Biochemist: Which surface of the target, a Rhodobacter glutaredoxin, does this antibody Fv cover?

Target: MRVELYRTRNCTEGQQVALWLWRAGVPHGDRDLSDPAVSADLRKRTRIGISPVVLVDGRAVWGTAREQIRRLRGLGIG

Starting Fv: VH: EVQLQQSGAELVRPGALVKLSCKASGFTLRSYLMHWVKQRPEQGLELIGWIYARNGIIIYDPKFQDKASITADTSSNTAYLQLSSLTSEDTAVYYCARLDDDDAHYWGQGTTLTVSS VL: DIKMTQSPSSMSASLGESVTITCKASRDINNALSWYQQKPWKSPKTLIYYTNKLDDGVPSRFSGSGSGQDYSLTISSLESDDTATYYCLQLSGRIDTFGSGTKLELK

This is the structural model for those sequences.
């Protein structure tokens, strides 16, 4: 499965998701939503404009860091 | 309800080897980072290491690299801490814990190890 | 490895007072810091994770704050049951590091 994290760099919820992915040894992309092209691409593909968002094979996972990590765990990621 | 049930107290001689266990119930141990923590009498807490069985990750504090071996048996939902070449410095309470930073945290009741000549 | 400097090592306080315990990391730990309470002969109990998130069942008179290298635990409206040793733990690196502990006694 391809995992891509979208976040702004100063988002504490995004930092928590990024840390969990790293400690769990999950290969992932880490895309910066402060880049307008990245933000526009995410909105186009998912209609989501918040931080953080994780895409798993293109499917969006969003919410609080706790909610996202629980959903990723349920999908067998991490 | 989540529980971490640790094995009973051990009294052993210097130079021996001991294997401590931590059985999880109420959650799948394979899916969480599982920690081992040492506390010497009237001293603070120190990390031994942690295991993430799903991805086969095991991390040791360098102080314990040659002392400890952390394993897990996912079929029995149990984590293990093996300690070798025991000395009086190993006399301590040993805790297993689920300290994943995204969910509720749990500690086992602790296992007292006494190394006495 | 990341060193954690916890202070004070011990303190006394009265019922109803507010106290603050601090931990300083040797580098930025990006809010990956937890607080634990331990009473004699008992397992540690988690109070706070990820700087300021209360663990399940923890009273709101416990609070955490901080960022970067500097973090604190505040206990307001002290009760006699708060007599314990308190530890911080950083979870930012591969190797987690505890603070040395703060022994709190109620007068």
């Amino acid at each position: 499965m391809r995992v891509e994290l979208y976040r702004t760099r100063n988002c504490t919820e995004g930092q928590q998701v990024a840390l969990w992915l790293w400690r769990a040894g999950v290969p992932h992309g880490d895309r910066d939503l402060s880049d307008p092209a990245v933000s526009a691409d995410l909105r186009k593909r998912t209609r989501i404009g918040i931080s953080p968002v994780v895409l798993v094979d293109g499917r969006a996972v969003w919410g609080t860091a706790r909610e996202q990590i629980r959903r990723l765990r349920g999908l067998g990621i991490g | 309800e989540v529980q971490l049930q640790q094995s009973g107290a051990e009294l052993v001689r210097p130079g021996a080897l001991v294997k401590l266990s931590c059985k999880a119930s109420g959650f799948t141990l394979r899916s969480y980072l599982m920690h081992w923590v040492k506390q010497r009498p009237e001293q603070g807490l120190e990390l031994i290491g942690w295991i993430y069985a799903r991805n086969g990750i095991i991390i040791y504090d360098p102080k314990f690299q040659d002392k400890a071996s952390i394993t897990a048996d996912t079929s029995s939902n149990t984590a293990y801490l093996q300690l070798s070449s025991l000395t009086s410095e190993d006399t301590a309470v040993y805790y297993c814990a689920r300290l994943d930073d995204d969910d509720a945290h749990y500690w086992g009741q602790g296992t007292t190890l006494t190394v006495s000549s | 490895d990341i060193k954690m400097t916890q202070s004070p090592s011990s303190m006394s306080a009265s019922l109803g007072e507010s106290v603050t315990i601090t931990c300083k990391a040797s580098r930025d730990i990006n809010n990956a810091l937890s607080w634990y309470q331990q009473k004699p002969w008992k397992s540690p109990k988690t109070l706070i994770y990820y700087t300021n998130k209360l663990d399940d069942g923890v009273p709101s008179r416990f609070s955490g704050s901080g960022s970067g290298q500097d973090y604190s635990l505040t206990i307001s409206s002290l009760e006699s049951d708060d007599t314990a040793t308190y530890y911080c733990l950083q979870l930012s690196g591969r190797i987690d590091t505890f603070g040395s502990g703060t022994k709190l006694e109620l007068k």

Structural biologist: A mostly helical, arginine-rich patch, spanning target Thr12 to Gly25 and Arg66 to Gly78. Numbering is sequential along each chain; antibody residues are marked heavy or light, and the rest are the target's. All structures and outcomes here are computed predictions, with no experiment behind them.

Biochemist: With the starting design as the reference, what does heavy p.Asp103Ile do?

Structural biologist: Heavy Asp103, in CDR-H3, forms salt bridges with Arg66 and Arg70. The mutation is predicted to weaken binding. Isoleucine only grazes Arg66, so losing the charge pairing is the likely cost.

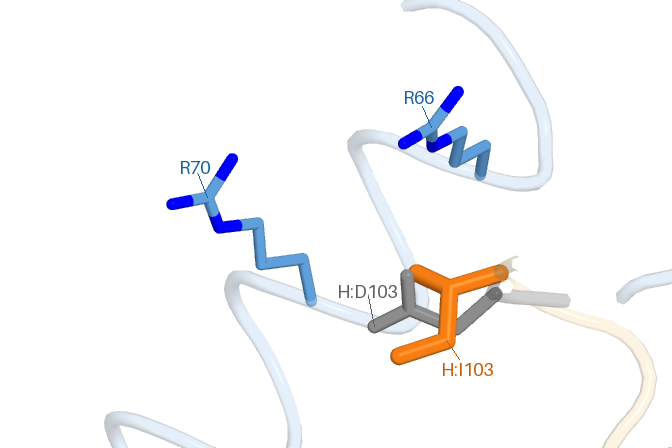
Heavy p.Asp103Ile near Arg66 and Arg70, with the old side chain gray, the new one orange and target residues blue. In every panel, a dashed line is a polar contact in that particular model; the text goes by what most predictions agree on, which may be fewer bonds.

Biochemist: And heavy p.Ser31Asn, in CDR-H1?

Structural biologist: Heavy Ser31 hydrogen-bonds to Arg73 through its backbone. The calculation is about indifferent, so serine stays. Asparagine makes the same bond, which presumably depends little on the side chain.

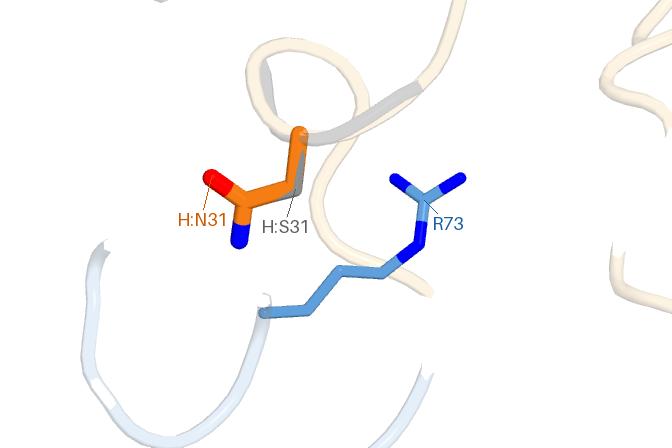
Heavy p.Ser31Asn beside target Arg73.

Biochemist: What about heavy p.Leu33Val in the same loop?

Structural biologist: Heavy Leu33 rests against Arg23. Valine is strongly disfavored by the calculation. No reliable pose emerges, so its contacts are unknown; perhaps the shorter, beta-branched side chain cannot reproduce leucine's fit.

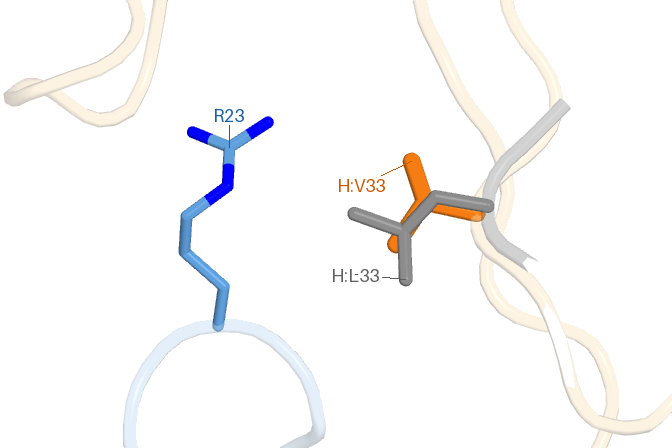
Heavy p.Leu33Val beside target Arg23.

Biochemist: How does light p.Tyr50Phe fare?

Structural biologist: Light Tyr50, in CDR-L2, lies against Thr12 and Gln16 and hydrogen-bonds to their backbone. Removing its hydroxyl is predicted to strengthen binding, and this becomes the reference. Phenylalanine covers Thr12, Gln15 and Gln16. Elsewhere, light Asn31 bonds to Gln15, heavy Arg54 meets Gly76, and heavy Asp102 meets Trp20. The ring may settle better without a hydroxyl to accommodate.

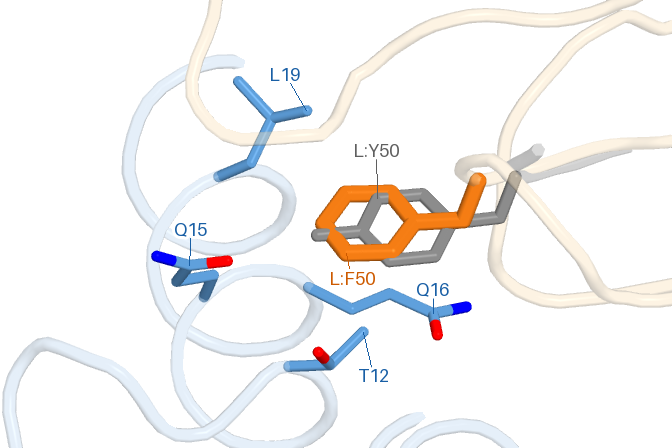
Light p.Tyr50Phe with target Thr12, Gln15, Gln16 and Leu19.

Biochemist: What happens with light p.Leu91Ser, in CDR-L3?

Structural biologist: The backbone of light Leu91 hydrogen-bonds to Arg23. Predicted binding is essentially unchanged, and leucine stays. Serine preserves that bond, which may explain the tolerance, although heavy Asp102 loses contact with Trp20.

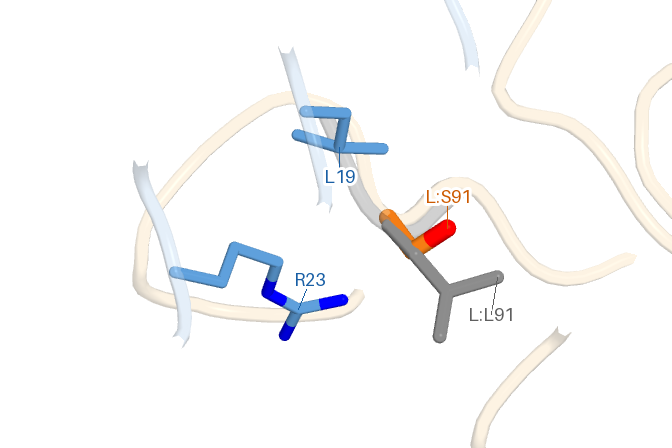
Light p.Leu91Ser with target Leu19 and Arg23.

Biochemist: And heavy p.Tyr52Asp, in CDR-H2?

Structural biologist: Heavy Tyr52 sits against Ala24 and Gly78. This mutation is predicted to weaken binding greatly. There is no trustworthy pose to inspect, but a small, charged side chain plausibly cannot replace the ring's broad packing surface.

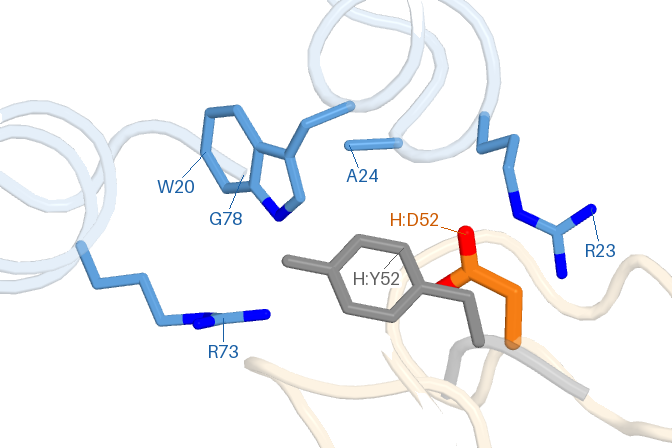
Heavy p.Tyr52Asp with target Trp20, Arg23, Ala24, Arg73 and Gly78.

Biochemist: What does heavy p.Asn55Ile do in that loop?

Structural biologist: Heavy Asn55 hydrogen-bonds to the backbone of Ala24. The calculation strongly disfavors the swap. Isoleucine touches Ala24 and Gly25, but its side chain cannot hydrogen-bond, which probably leaves the target backbone without a polar partner.

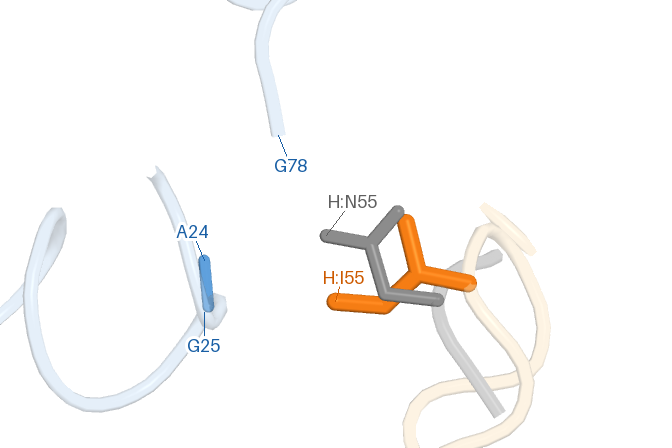
Heavy p.Asn55Ile near target Ala24, Gly25 and Gly78.

Biochemist: How about heavy p.Asp101Phe, in CDR-H3?

Structural biologist: Heavy Asp101 uses its backbone to bond to Gln16. Phenylalanine is favored by the calculation and joins the reference. The bond persists, while the ring lies against Gln16 and Leu19. This spot seems to suit a nonpolar surface better than a carboxylate with no salt bridge to the target.

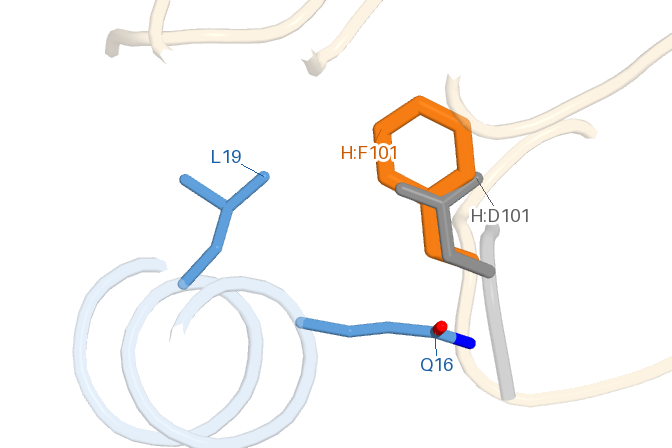
Heavy p.Asp101Phe with target Gln16 and Leu19.

Biochemist: And next door, heavy p.Asp102Ser?

Structural biologist: Heavy Asp102 contacts Trp20 and Ile69 and forms a salt bridge with Arg73. Binding is predicted to weaken. Serine keeps Ile69 and hydrogen-bonds to Arg73, but loses Trp20. Meanwhile, light Asp55 gains a salt bridge with Arg66, and light Lys53 trades its hydrogen bond to Gln16 for packing. A neutral hydroxyl is probably a poorer partner for Arg73.

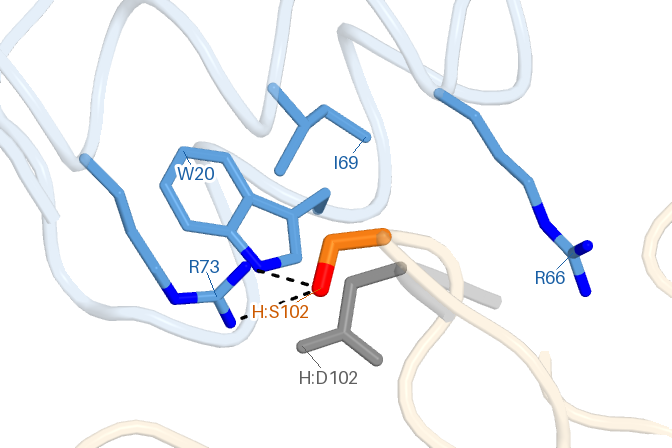
Heavy p.Asp102Ser among target Trp20, Arg66, Ile69 and Arg73.

Biochemist: What comes of the trial with heavy p.Tyr52Arg?

Structural biologist: In the reference, heavy Tyr52 still leans on Ala24 and Gly78. Arginine is disfavored by the calculation. It touches both residues and hydrogen-bonds to their backbone, and heavy Phe101 gains contact with Trp20, so the contacts don't explain the result. Taken with aspartate, it suggests a preference for an uncharged ring.

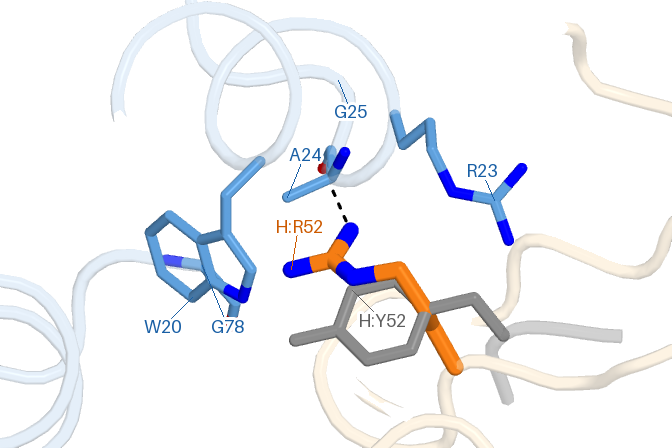
Heavy p.Tyr52Arg with target Trp20, Arg23, Ala24, Gly25 and Gly78.

Biochemist: What about heavy p.Ala104Pro?

Structural biologist: Heavy Ala104, in CDR-H3, only brushes Arg66. The prediction hardly moves, so alanine stays. Proline makes similarly faint contact, suggesting a peripheral position.

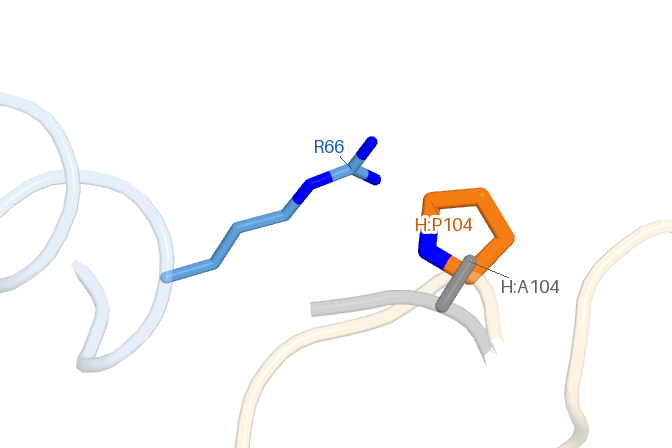
Heavy p.Ala104Pro near target Arg66.

Biochemist: And light p.Leu91Gln?

Structural biologist: In the current reference, light Leu91 makes only glancing contact with Leu19 and Arg23. Glutamine is predicted to weaken binding. Its backbone bonds to Arg23, as serine's does, so the contacts offer no clear reason, and polarity alone seems an unlikely one.

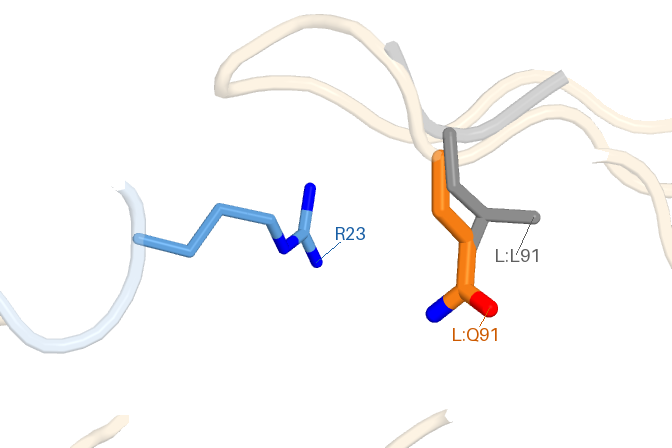
Light p.Leu91Gln beside target Arg23.

Biochemist: What does light p.Asp55Glu do?

Structural biologist: Light Asp55, in CDR-L2, has no persistent target contact in the reference. The calculation favors glutamate, which is carried into a new reference. It forms a salt bridge with Arg66, and heavy Asn55 gains a bond to the Gly78 backbone. The extra methylene probably brings the charge within easier reach of the arginine.

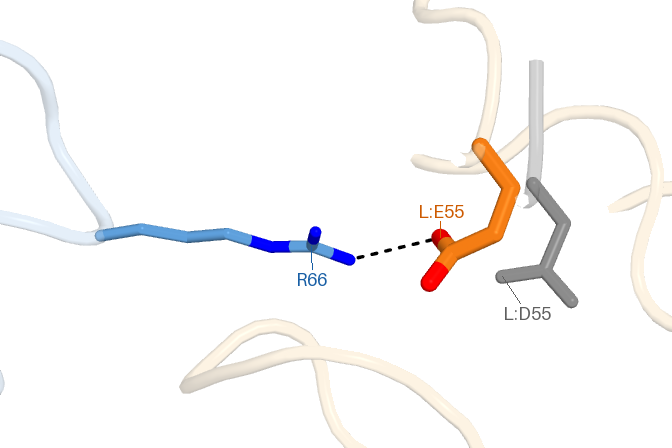
Light p.Asp55Glu beside target Arg66.

Biochemist: How does heavy p.Asp102Ser behave in this background?

Structural biologist: Heavy Asp102 now nestles against Trp20, Ile69 and Arg73, retaining its salt bridge to the last. Serine is again disfavored by the calculation. It touches Ile69 and hydrogen-bonds to Arg73, while heavy Asn55 loses its Gly78 bond and heavy Asp100 its salt bridge with Arg23. The repeat supports a preference for negative charge here.

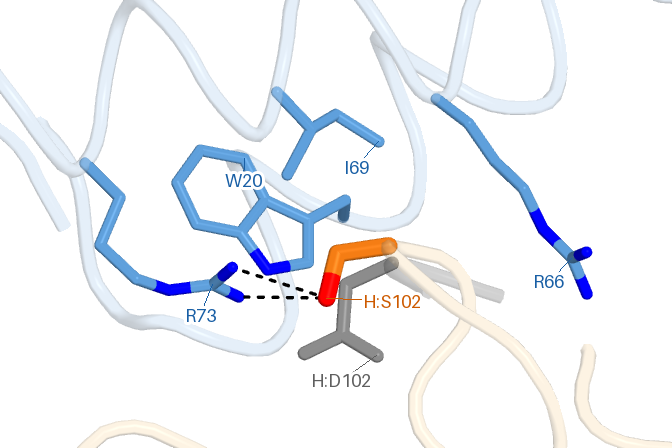
Heavy p.Asp102Ser with target Trp20, Arg66, Ile69 and Arg73.

Biochemist: And heavy p.Leu33Glu?

Structural biologist: Heavy Leu33 still lies against Arg23. The mutation is predicted to weaken binding. Glutamate forms a salt bridge with Arg23, while heavy Asp100 switches from Arg23 to Arg73. Heavy Tyr52 replaces heavy Asn55 in bonding to the Gly78 backbone, and heavy Phe101 reaches Trp20. Arg23 already has acidic partners in the reference, so leucine's fit may matter more than another charge, consistent with the valine trial.

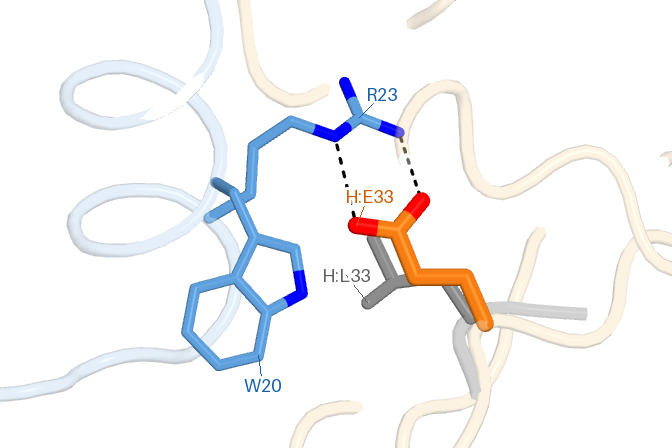
Heavy p.Leu33Glu with target Trp20 and Arg23.

Biochemist: Which design comes out best overall?

Structural biologist: The one carrying light p.Tyr50Phe + heavy p.Asp101Phe + light p.Asp55Glu. It is strongly favored over the start by the calculation, and its interface is predicted with confidence.

Its sequence is: VH: EVQLQQSGAELVRPGALVKLSCKASGFTLRSYLMHWVKQRPEQGLELIGWIYARNGIIIYDPKFQDKASITADTSSNTAYLQLSSLTSEDTAVYYCARLDFDDAHYWGQGTTLTVSS VL: DIKMTQSPSSMSASLGESVTITCKASRDINNALSWYQQKPWKSPKTLIYFTNKLEDGVPSRFSGSGSGQDYSLTISSLESDDTATYYCLQLSGRIDTFGSGTKLELK

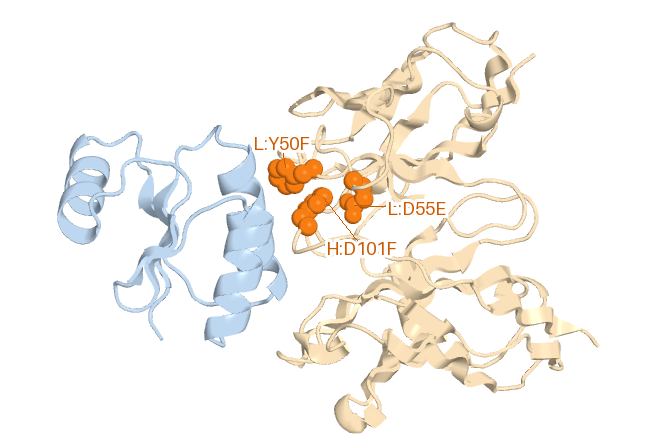
The whole final complex, with the target pale blue, the binder pale orange and side chains differing from the start as orange spheres.

Biochemist: So what does this target want from a binder?

Structural biologist: The predictions favor well-placed acids facing its arginines: heavy Asp102 at Arg73, heavy Asp103 at Arg70 and light Glu55 at Arg66. Heavy Asp100 and light Asp96 pair with Arg23 in the model, though no trial varies them. Along the helix from Thr12 to Leu19, phenylalanine is favored at light 50 and heavy 101. Around Arg23, Ala24 and Gly78, the preference is for leucine at heavy 33, tyrosine's ring at heavy 52 and a hydrogen-bonding amide at heavy 55.

The predictions argue against neutralizing heavy 102 or 103, shortening heavy 33, charging heavy 33 or 52, putting isoleucine at heavy 55, or putting glutamine at light 91. Heavy 31 and 104 tolerate the replacements tried. A new salt bridge or hydrogen bond is not automatically favored, so weigh it against whatever the old side chain supplies.